The target is a DUF4911 domain-containing protein from Veillonella, possibly a single domain of it. Its binding site spans helices and neighboring loops, and combines nonpolar side chains with several charged ones.

Target sequence: MQEQEIVYDPEYVYFQIERTYTNYVNRILEGYEYVGVMTTVNAEGLCMVRTTESTRELVKEILQSLPISVTLLE

Starting design, a 90-residue minibinder: GNSEEDEENPDFQEVVRANRRGVKPHAAALKDFAEHGISRKDLRKAALKGLKLFKRHMRERLLAKGFAKKSTRRAVKRVGKKYLAAFNAN

Structure prediction before any mutation:
Amino acid sequence: MQEQEIVYDPEYVYFQIERTYTNYVNRILEGYEYVGVMTTVNAEGLCMVRTTESTRELVKEILQSLPISVTLLE
Amino acid sequence: GNSEEDEENPDFQEVVRANRRGVKPHAAALKDFAEHGISRKDLRKAALKGLKLFKRHMRERLLAKGFAKKSTRRAVKRVGKKYLAAFNAN
Repeated sequence: MQEQEIVYDPEYVYFQIERTYTNYVNRILEGYEYVGVMTTVNAEGLCMVRTTESTRELVKEILQSLPISVTLLE
Repeated sequence: GNSEEDEENPDFQEVVRANRRGVKPHAAALKDFAEHGISRKDLRKAALKGLKLFKRHMRERLLAKGFAKKSTRRAVKRVGKKYLAAFNAN
């Protein structure tokens, strides 16, 4: 198996960060009530946030506002 | 609706309370990034971006529930001041 295609659930925003930042990013997102719940997918900093149609873009903007490198995986 | 009646409405109060609960954890988390070599200038820049998004989120939630623009602006302004105070506290 040369490559593994990641199957993304459209209800989630997936993103990659350095693993040392996962707790901090989670606390930032928790400050925005009703935007979504963050879950780490693996130990390497792959994360996802379950969003609604109305909060999806806001979540992406929040992630991109942080003072760290965030790679959106869409 | 009457903007003063809005501020007494339980649904309005729920949104205000939810956003107030988020202020201190948000500010604390941003400050904690300083432990990873991120400058105060970059932390402040991120805080101002976050403040803008925090206020927009709250505004959109209140307007979606049908509350008046005036009462919404007043509540959003108050939460924004609280956010900045929490971020600047040291």

Binder helix 2 lies along the target segment from Y21 to Y34, while helix 3 meets target Y32 to V35 and the stretch from L58 to P67. Each step applies substitutions to the running best, initially the starting design. All structures and changes in binding are computational predictions, and none has been checked by experiment.

## Step 1: H36A, R56K and R61F

The H36A/R56K/R61F variant is predicted to bind the target worse than the starting design. In the binder loop between helices 2 and 3, alanine keeps the contact of H36 with target Y21 but loses its packing and hydrogen bond with Y24. On helix 3, K56 preserves the salt bridge to target E61, and F61 still rests against target Y34. The cost cannot be assigned to any one substitution here, and none is kept.

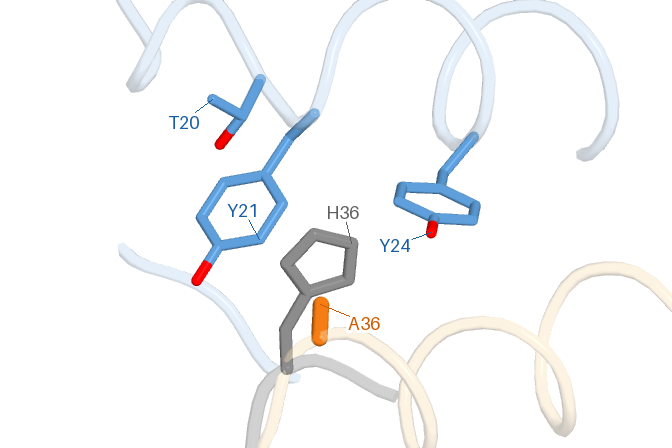
H36A beside target T20, Y21 and Y24, with the old side chain in gray, the new one in orange and target residues in blue. The close-ups each come from a single predicted structure, whose polar contacts are dashed; the discussion ignores those that don't recur across predictions.

## Step 2: P25K

With P25K, predicted affinity probably rises above the running best. The proline in helix 2 has no persistent target contact, whereas lysine lies against target E30 and forms a salt bridge with it. Binder N19 also gains a hydrogen bond to target E33, among other new contacts. Charge pairing is a plausible cause, and removing a proline may also regularize the helix. P25K is carried forward.

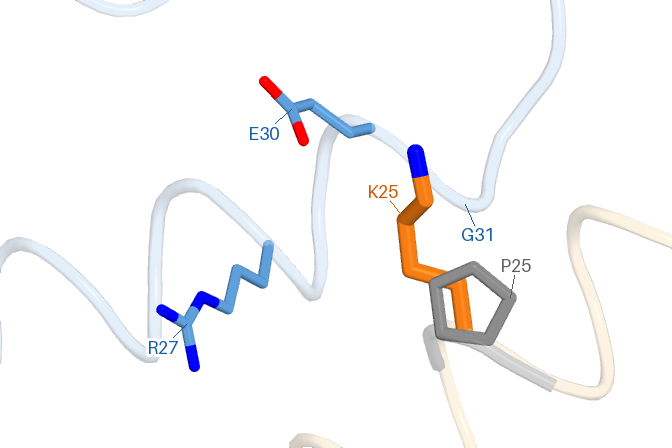
P25K with target R27, E30 and G31.

## Step 3: R56K

The computed effect of R56K alone on binding is unfavorable. Both side chains form a salt bridge from helix 3 to target E61, so the local contacts do not explain the result, although binder N19 loses its hydrogen bond to target E33. Arginine's broad guanidinium group may engage the carboxylate better than lysine's amine does. R56 stays.

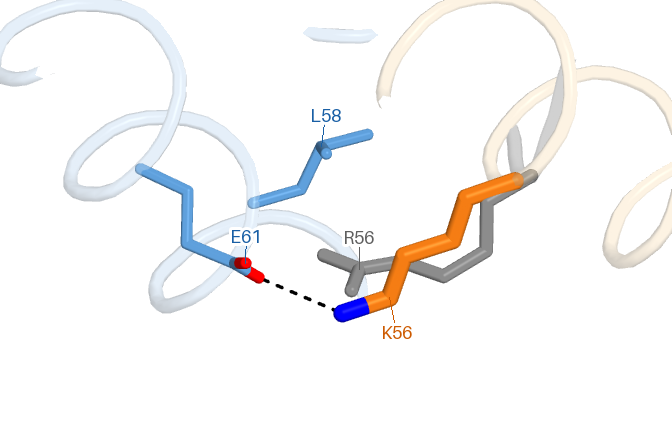
R56K near target L58 and E61.

## Step 4: A46M

The A46M variant is expected to bind less well than the running best. Alanine on helix 3 sits against target P67, and methionine additionally reaches target I28. However, binder H26 loses its own packing on I28, and binder K25 its packing on target E30. The longer side chain may gain its reach by disturbing other parts of the interface. A46 is retained.

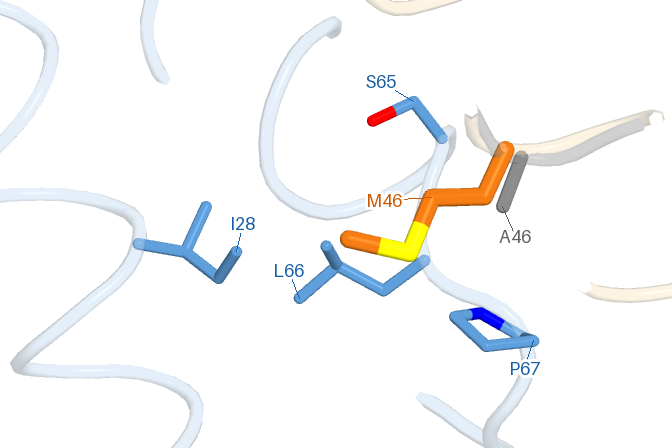
A46M with target I28, S65, L66 and P67.

## Step 5: L53I

The modelled affinity of the L53I variant probably stays level with the running best. Isoleucine on helix 3 keeps leucine's contacts with target Y32, E61 and I62 but no longer reaches L58. This largely nonpolar surface appears to accept either isomer. The substitution is not adopted at this step.

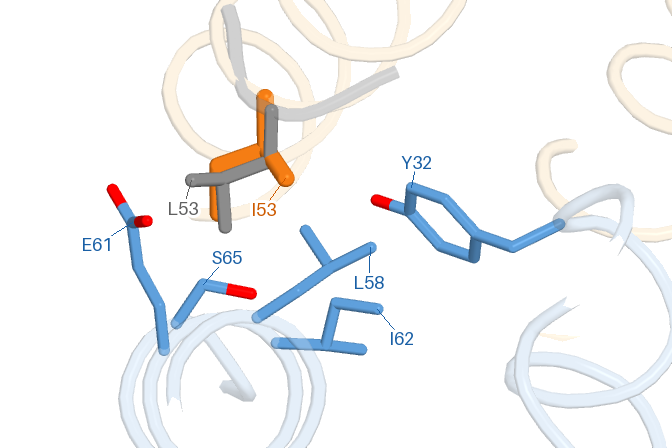
L53I among target Y32, L58, E61, I62 and S65.

## Step 6: L30W and K82E

Together, L30W and K82E have a favorable predicted effect on binding. On helix 2, leucine contacts only target P67, while the larger tryptophan spans I28 and P67. Binder K25 adds packing on target R27 and G31, and binder H26 gains a hydrogen bond to the target I28 backbone. Position 82, on helix 4, has no lasting target contact with either residue. Better nonpolar coverage by tryptophan is thus the likelier cause, though it is not tested alone. Both substitutions are carried forward.

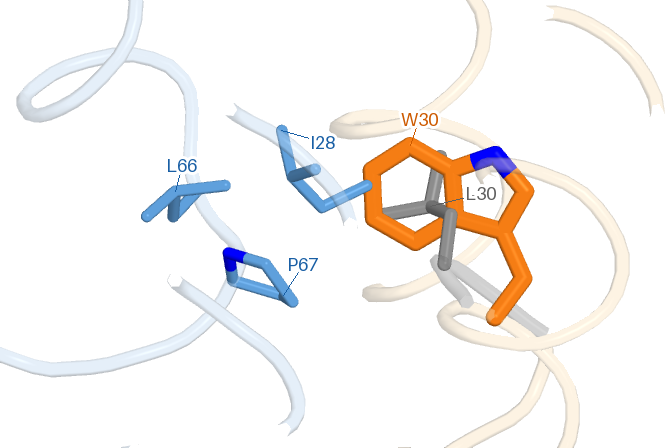
L30W beside target I28, L66 and P67.

## Step 7: G22Y, D42N and F54D

The G22Y/D42N/F54D variant is predicted to bind far worse than the running best. Y22 on helix 2 turns a glancing contact with target G31 into packing on G31 and Y32, with a hydrogen bond to the latter. On helix 3, position 42 still only grazes target P67, and D54 replaces an aromatic ring against target Y32 with a carboxylate. Shielding that charge from water could be costly, as could the added bulk at position 22. The set is discarded.

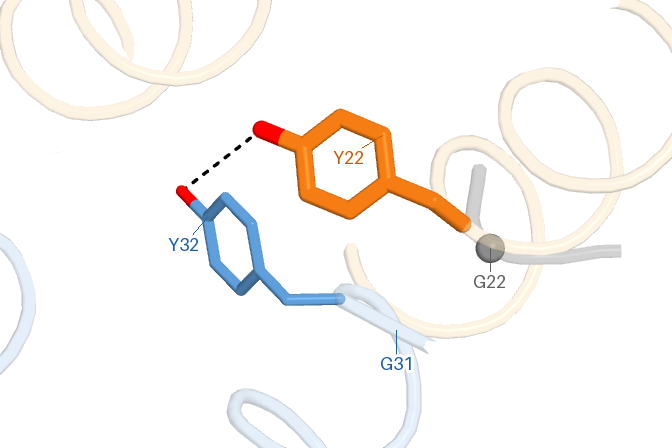
G22Y with target G31 and Y32.

## Step 8: F33L, I38V and F54M

With F33L, I38V and F54M, computed affinity probably remains about that of the running best. L33 on helix 2 retains the contacts with target Y21, Y24, P67 and I68. The shorter V38 in the loop keeps target P67 but loses I68, and M54 on helix 3 still meets target Y32. All three remain nonpolar, which may explain the tolerance. The running best is unchanged.

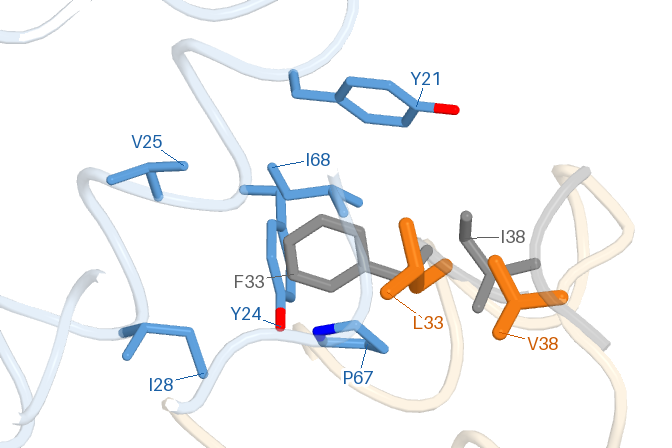
F33L and I38V with target Y21, Y24, V25, I28, P67 and I68.

## Step 9: A18R, H26Y and G50M

The predicted effect of A18R, H26Y and G50M is strongly unfavorable. On helix 2, R18 adds a salt bridge to target E33 and a hydrogen bond to Y34, while Y26 keeps histidine's packing but loses its hydrogen bond to the target I28 backbone. On helix 3, M50 adds contacts with target I28, I62, S65 and L66. The lost backbone bond or crowding by three larger side chains may outweigh these gains, but the causes cannot be separated. None is kept.

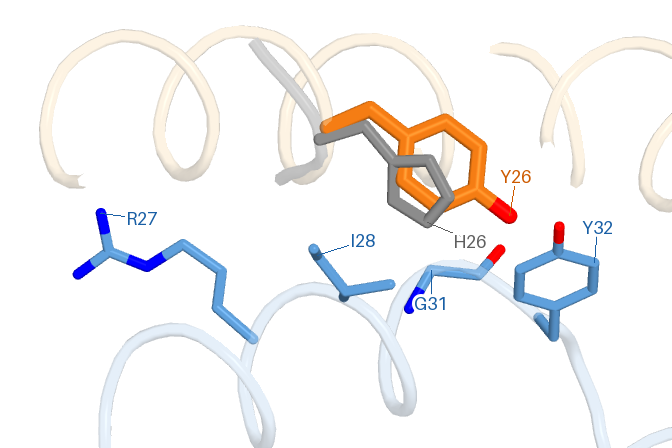
H26Y near target R27, I28, G31 and Y32.

## Step 10: A29I, L43M and L53I

The A29I/L43M/L53I variant is modelled as binding worse than the running best. I29 on helix 2 adds target Y24 to alanine's contacts with R27 and I28. On helix 3, M43 firms up a marginal contact with target P67, and I53 keeps the same partners. Binder K25, however, loses its salt bridge to target E30. Since L53I was neutral in step 5, the other substitutions are more suspect, and branched I29 may disturb K25 one turn away. The set is dropped.

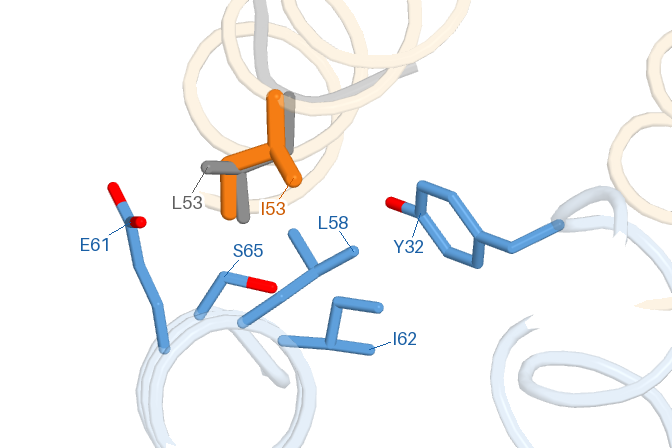
L53I with target Y32, L58, E61, I62 and S65.

## Step 11: N19R and W30V

With N19R and W30V, predicted affinity probably sinks far below the running best. Both lie on helix 2. Arginine loses asparagine's hydrogen bond to target E33 and only brushes Y32 and E33. Valine keeps target I28 but falls short of P67, and binder K25 loses its packing on target R27, E30 and G31. These losses suggest a less well seated helix, with either substitution possibly responsible. Neither is kept.

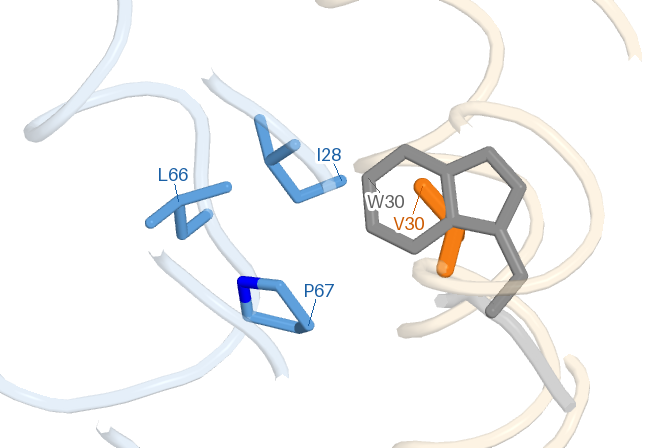
W30V beside target I28, L66 and P67.

## Step 12: F33A

F33A has essentially no computed effect on binding. Phenylalanine on helix 2 contacts target Y21, Y24, P67 and I68, whereas alanine reaches only Y24. The lost packing would suggest a penalty, so the contacts explain this result poorly. New packing of binder A29 on target Y24 and binder H36 on target Y21 may compensate. F33 remains in the running best.

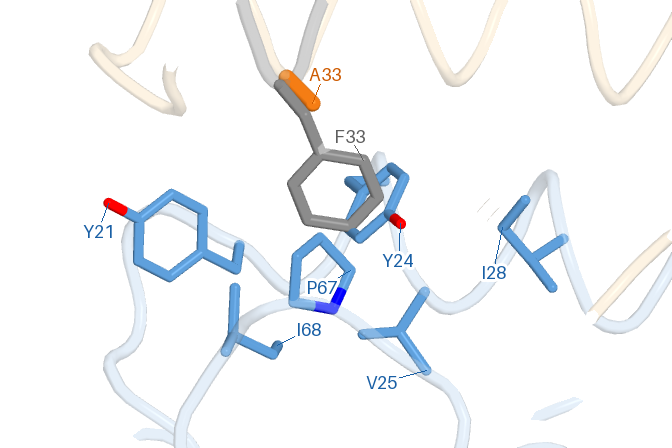
F33A among target Y21, Y24, V25, I28, P67 and I68.

## Step 13: D32F

The D32F variant is expected to bind about as well as the running best. Aspartate on helix 2 lies against target Y24 and forms a salt bridge with R27. Phenylalanine gives up that bridge and covers target T20, Y21 and Y24, while binder H36 loses its hydrogen bonds to those tyrosines. Added packing seems to offset the lost polar interactions. D32 stays.

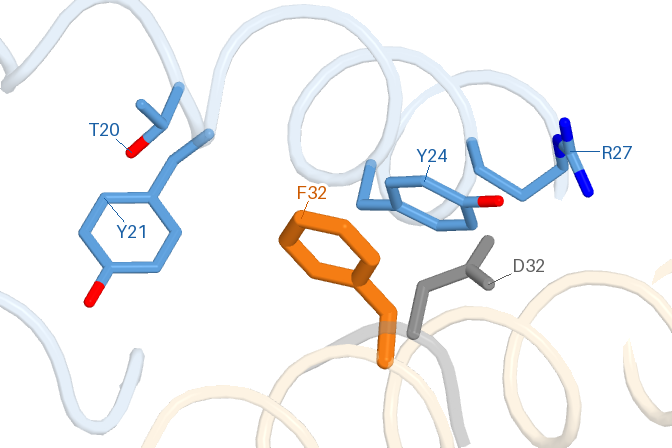
D32F with target T20, Y21, Y24 and R27.

## Step 14: V15L and A46S

With V15L and A46S, modelled affinity probably holds level with the running best. L15 on helix 2 settles against target E33, which valine scarcely reaches. S46 on helix 3 keeps target P67 and adds contact with L66 and a hydrogen bond to the S65 backbone. Binder N19 and H26 meanwhile lose their hydrogen bonds to target E33 and I28, respectively, perhaps cancelling the gains. Neither substitution is adopted.

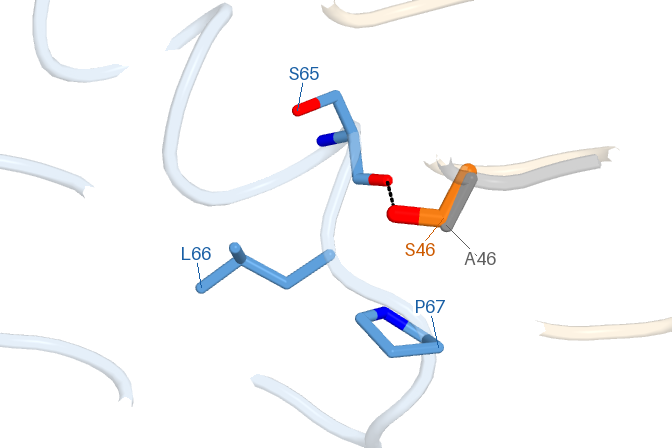
A46S near target S65, L66 and P67.

## Step 15: W30L, G50L and L53I

The predicted effect of W30L, G50L and L53I on binding is favorable. Restoring leucine at position 30 removes tryptophan's contacts with target I28 and P67. From helix 3, however, L50 now meets target I28 and S65 while keeping glycine's backbone hydrogen bond to Y32, and binder L43 gains packing on target P67. I53 retains its partners. L50 plausibly takes over coverage of target I28, although no variant isolates its contribution. All three substitutions are carried forward.

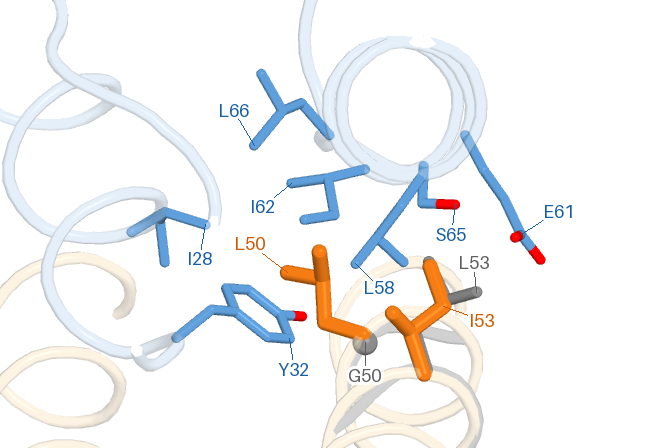
L53I and G50L with target I28, Y32, L58, E61, I62, S65 and L66.

## Step 16: A29Y and R61H

The A29Y/R61H variant is predicted to bind much worse than the running best. Alanine on helix 2 fits against target Y24, R27 and I28, but tyrosine keeps only R27. On helix 3, H61 retains target Y34 while losing arginine's packing and salt bridge with E33. A ring too large for its space and a lost charge pair could each contribute. Both substitutions are discarded.

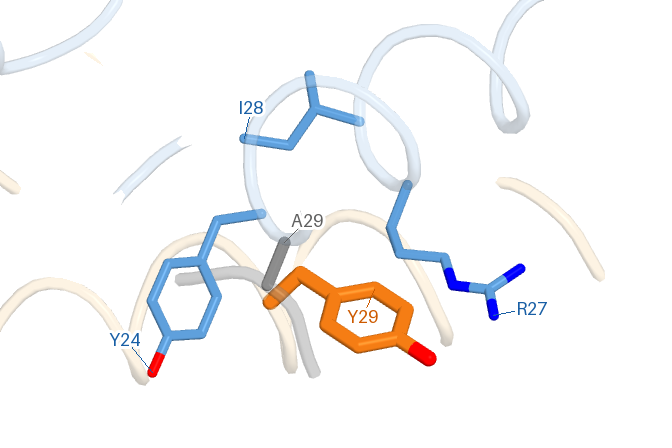
A29Y beside target Y24, R27 and I28.

## Step 17: H26V, I38M and L50W

With H26V, I38M and L50W, computed affinity probably falls far below the running best. V26 on helix 2 loses the hydrogen bond to the target I28 backbone and makes only faint contact. M38 in the loop exchanges target I68 for Y21. W50 on helix 3 leaves target I28 and S65 for added packing and hydrogen bonding with Y32. Poorer coverage of I28 from positions 26 and 50 is a possible cause. None is kept.

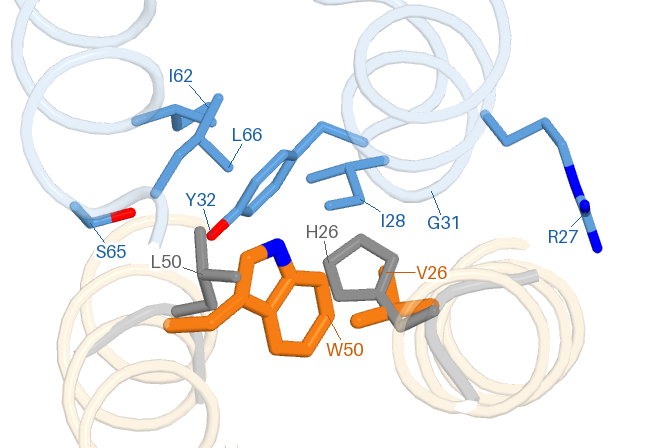
L50W and H26V with target R27, I28, G31, Y32, I62, S65 and L66.

## Final design and interface preferences

The overall best is the step 15 variant, which differs from the start by P25K, G50L, L53I and K82E. It is predicted to bind far better than the starting design, and its interface is modelled with confidence.

Final sequence: GNSEEDEENPDFQEVVRANRRGVKKHAAALKDFAEHGISRKDLRKAALKLLKIFKRHMRERLLAKGFAKKSTRRAVKRVGKEYLAAFNAN

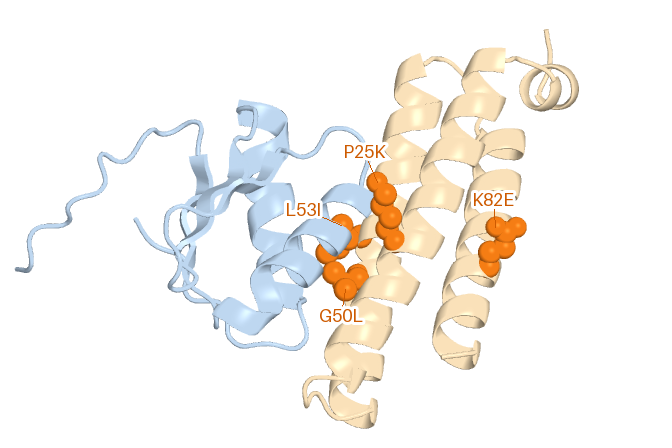
The final complex, with the target in pale blue, the binder in pale orange and side chains that differ from the start as orange spheres.

The predictions favor nonpolar coverage of target I28, Y32, I62 and P67. In the best design this comes from leucine at binder position 50, isoleucine at 53 (where leucine does about as well) and phenylalanine at 54, supported by I38, L43 and A46. Tryptophan at binder position 30 appears useful while position 50 is glycine.

Around this center, they favor complementary polar groups: binder K25 for target E30, binder R56 rather than lysine for target E61, and binder R61 and N19 for target E33. Binder H26 and H57 hydrogen-bond to the target backbone, and binder H36 to target Y24. Among these, only the preferences at 25 and 56 rest on single substitutions. Binder positions 32 and 33 tolerate substantial change.

The predictions disfavor methionine at binder position 46. On the weaker evidence of combined substitutions, they also disfavor enlarging A29, replacing H26, placing aspartate at 54, and using methionine or tryptophan at 50. Added contacts appear to help mainly when the surrounding salt bridges and backbone hydrogen bonds survive.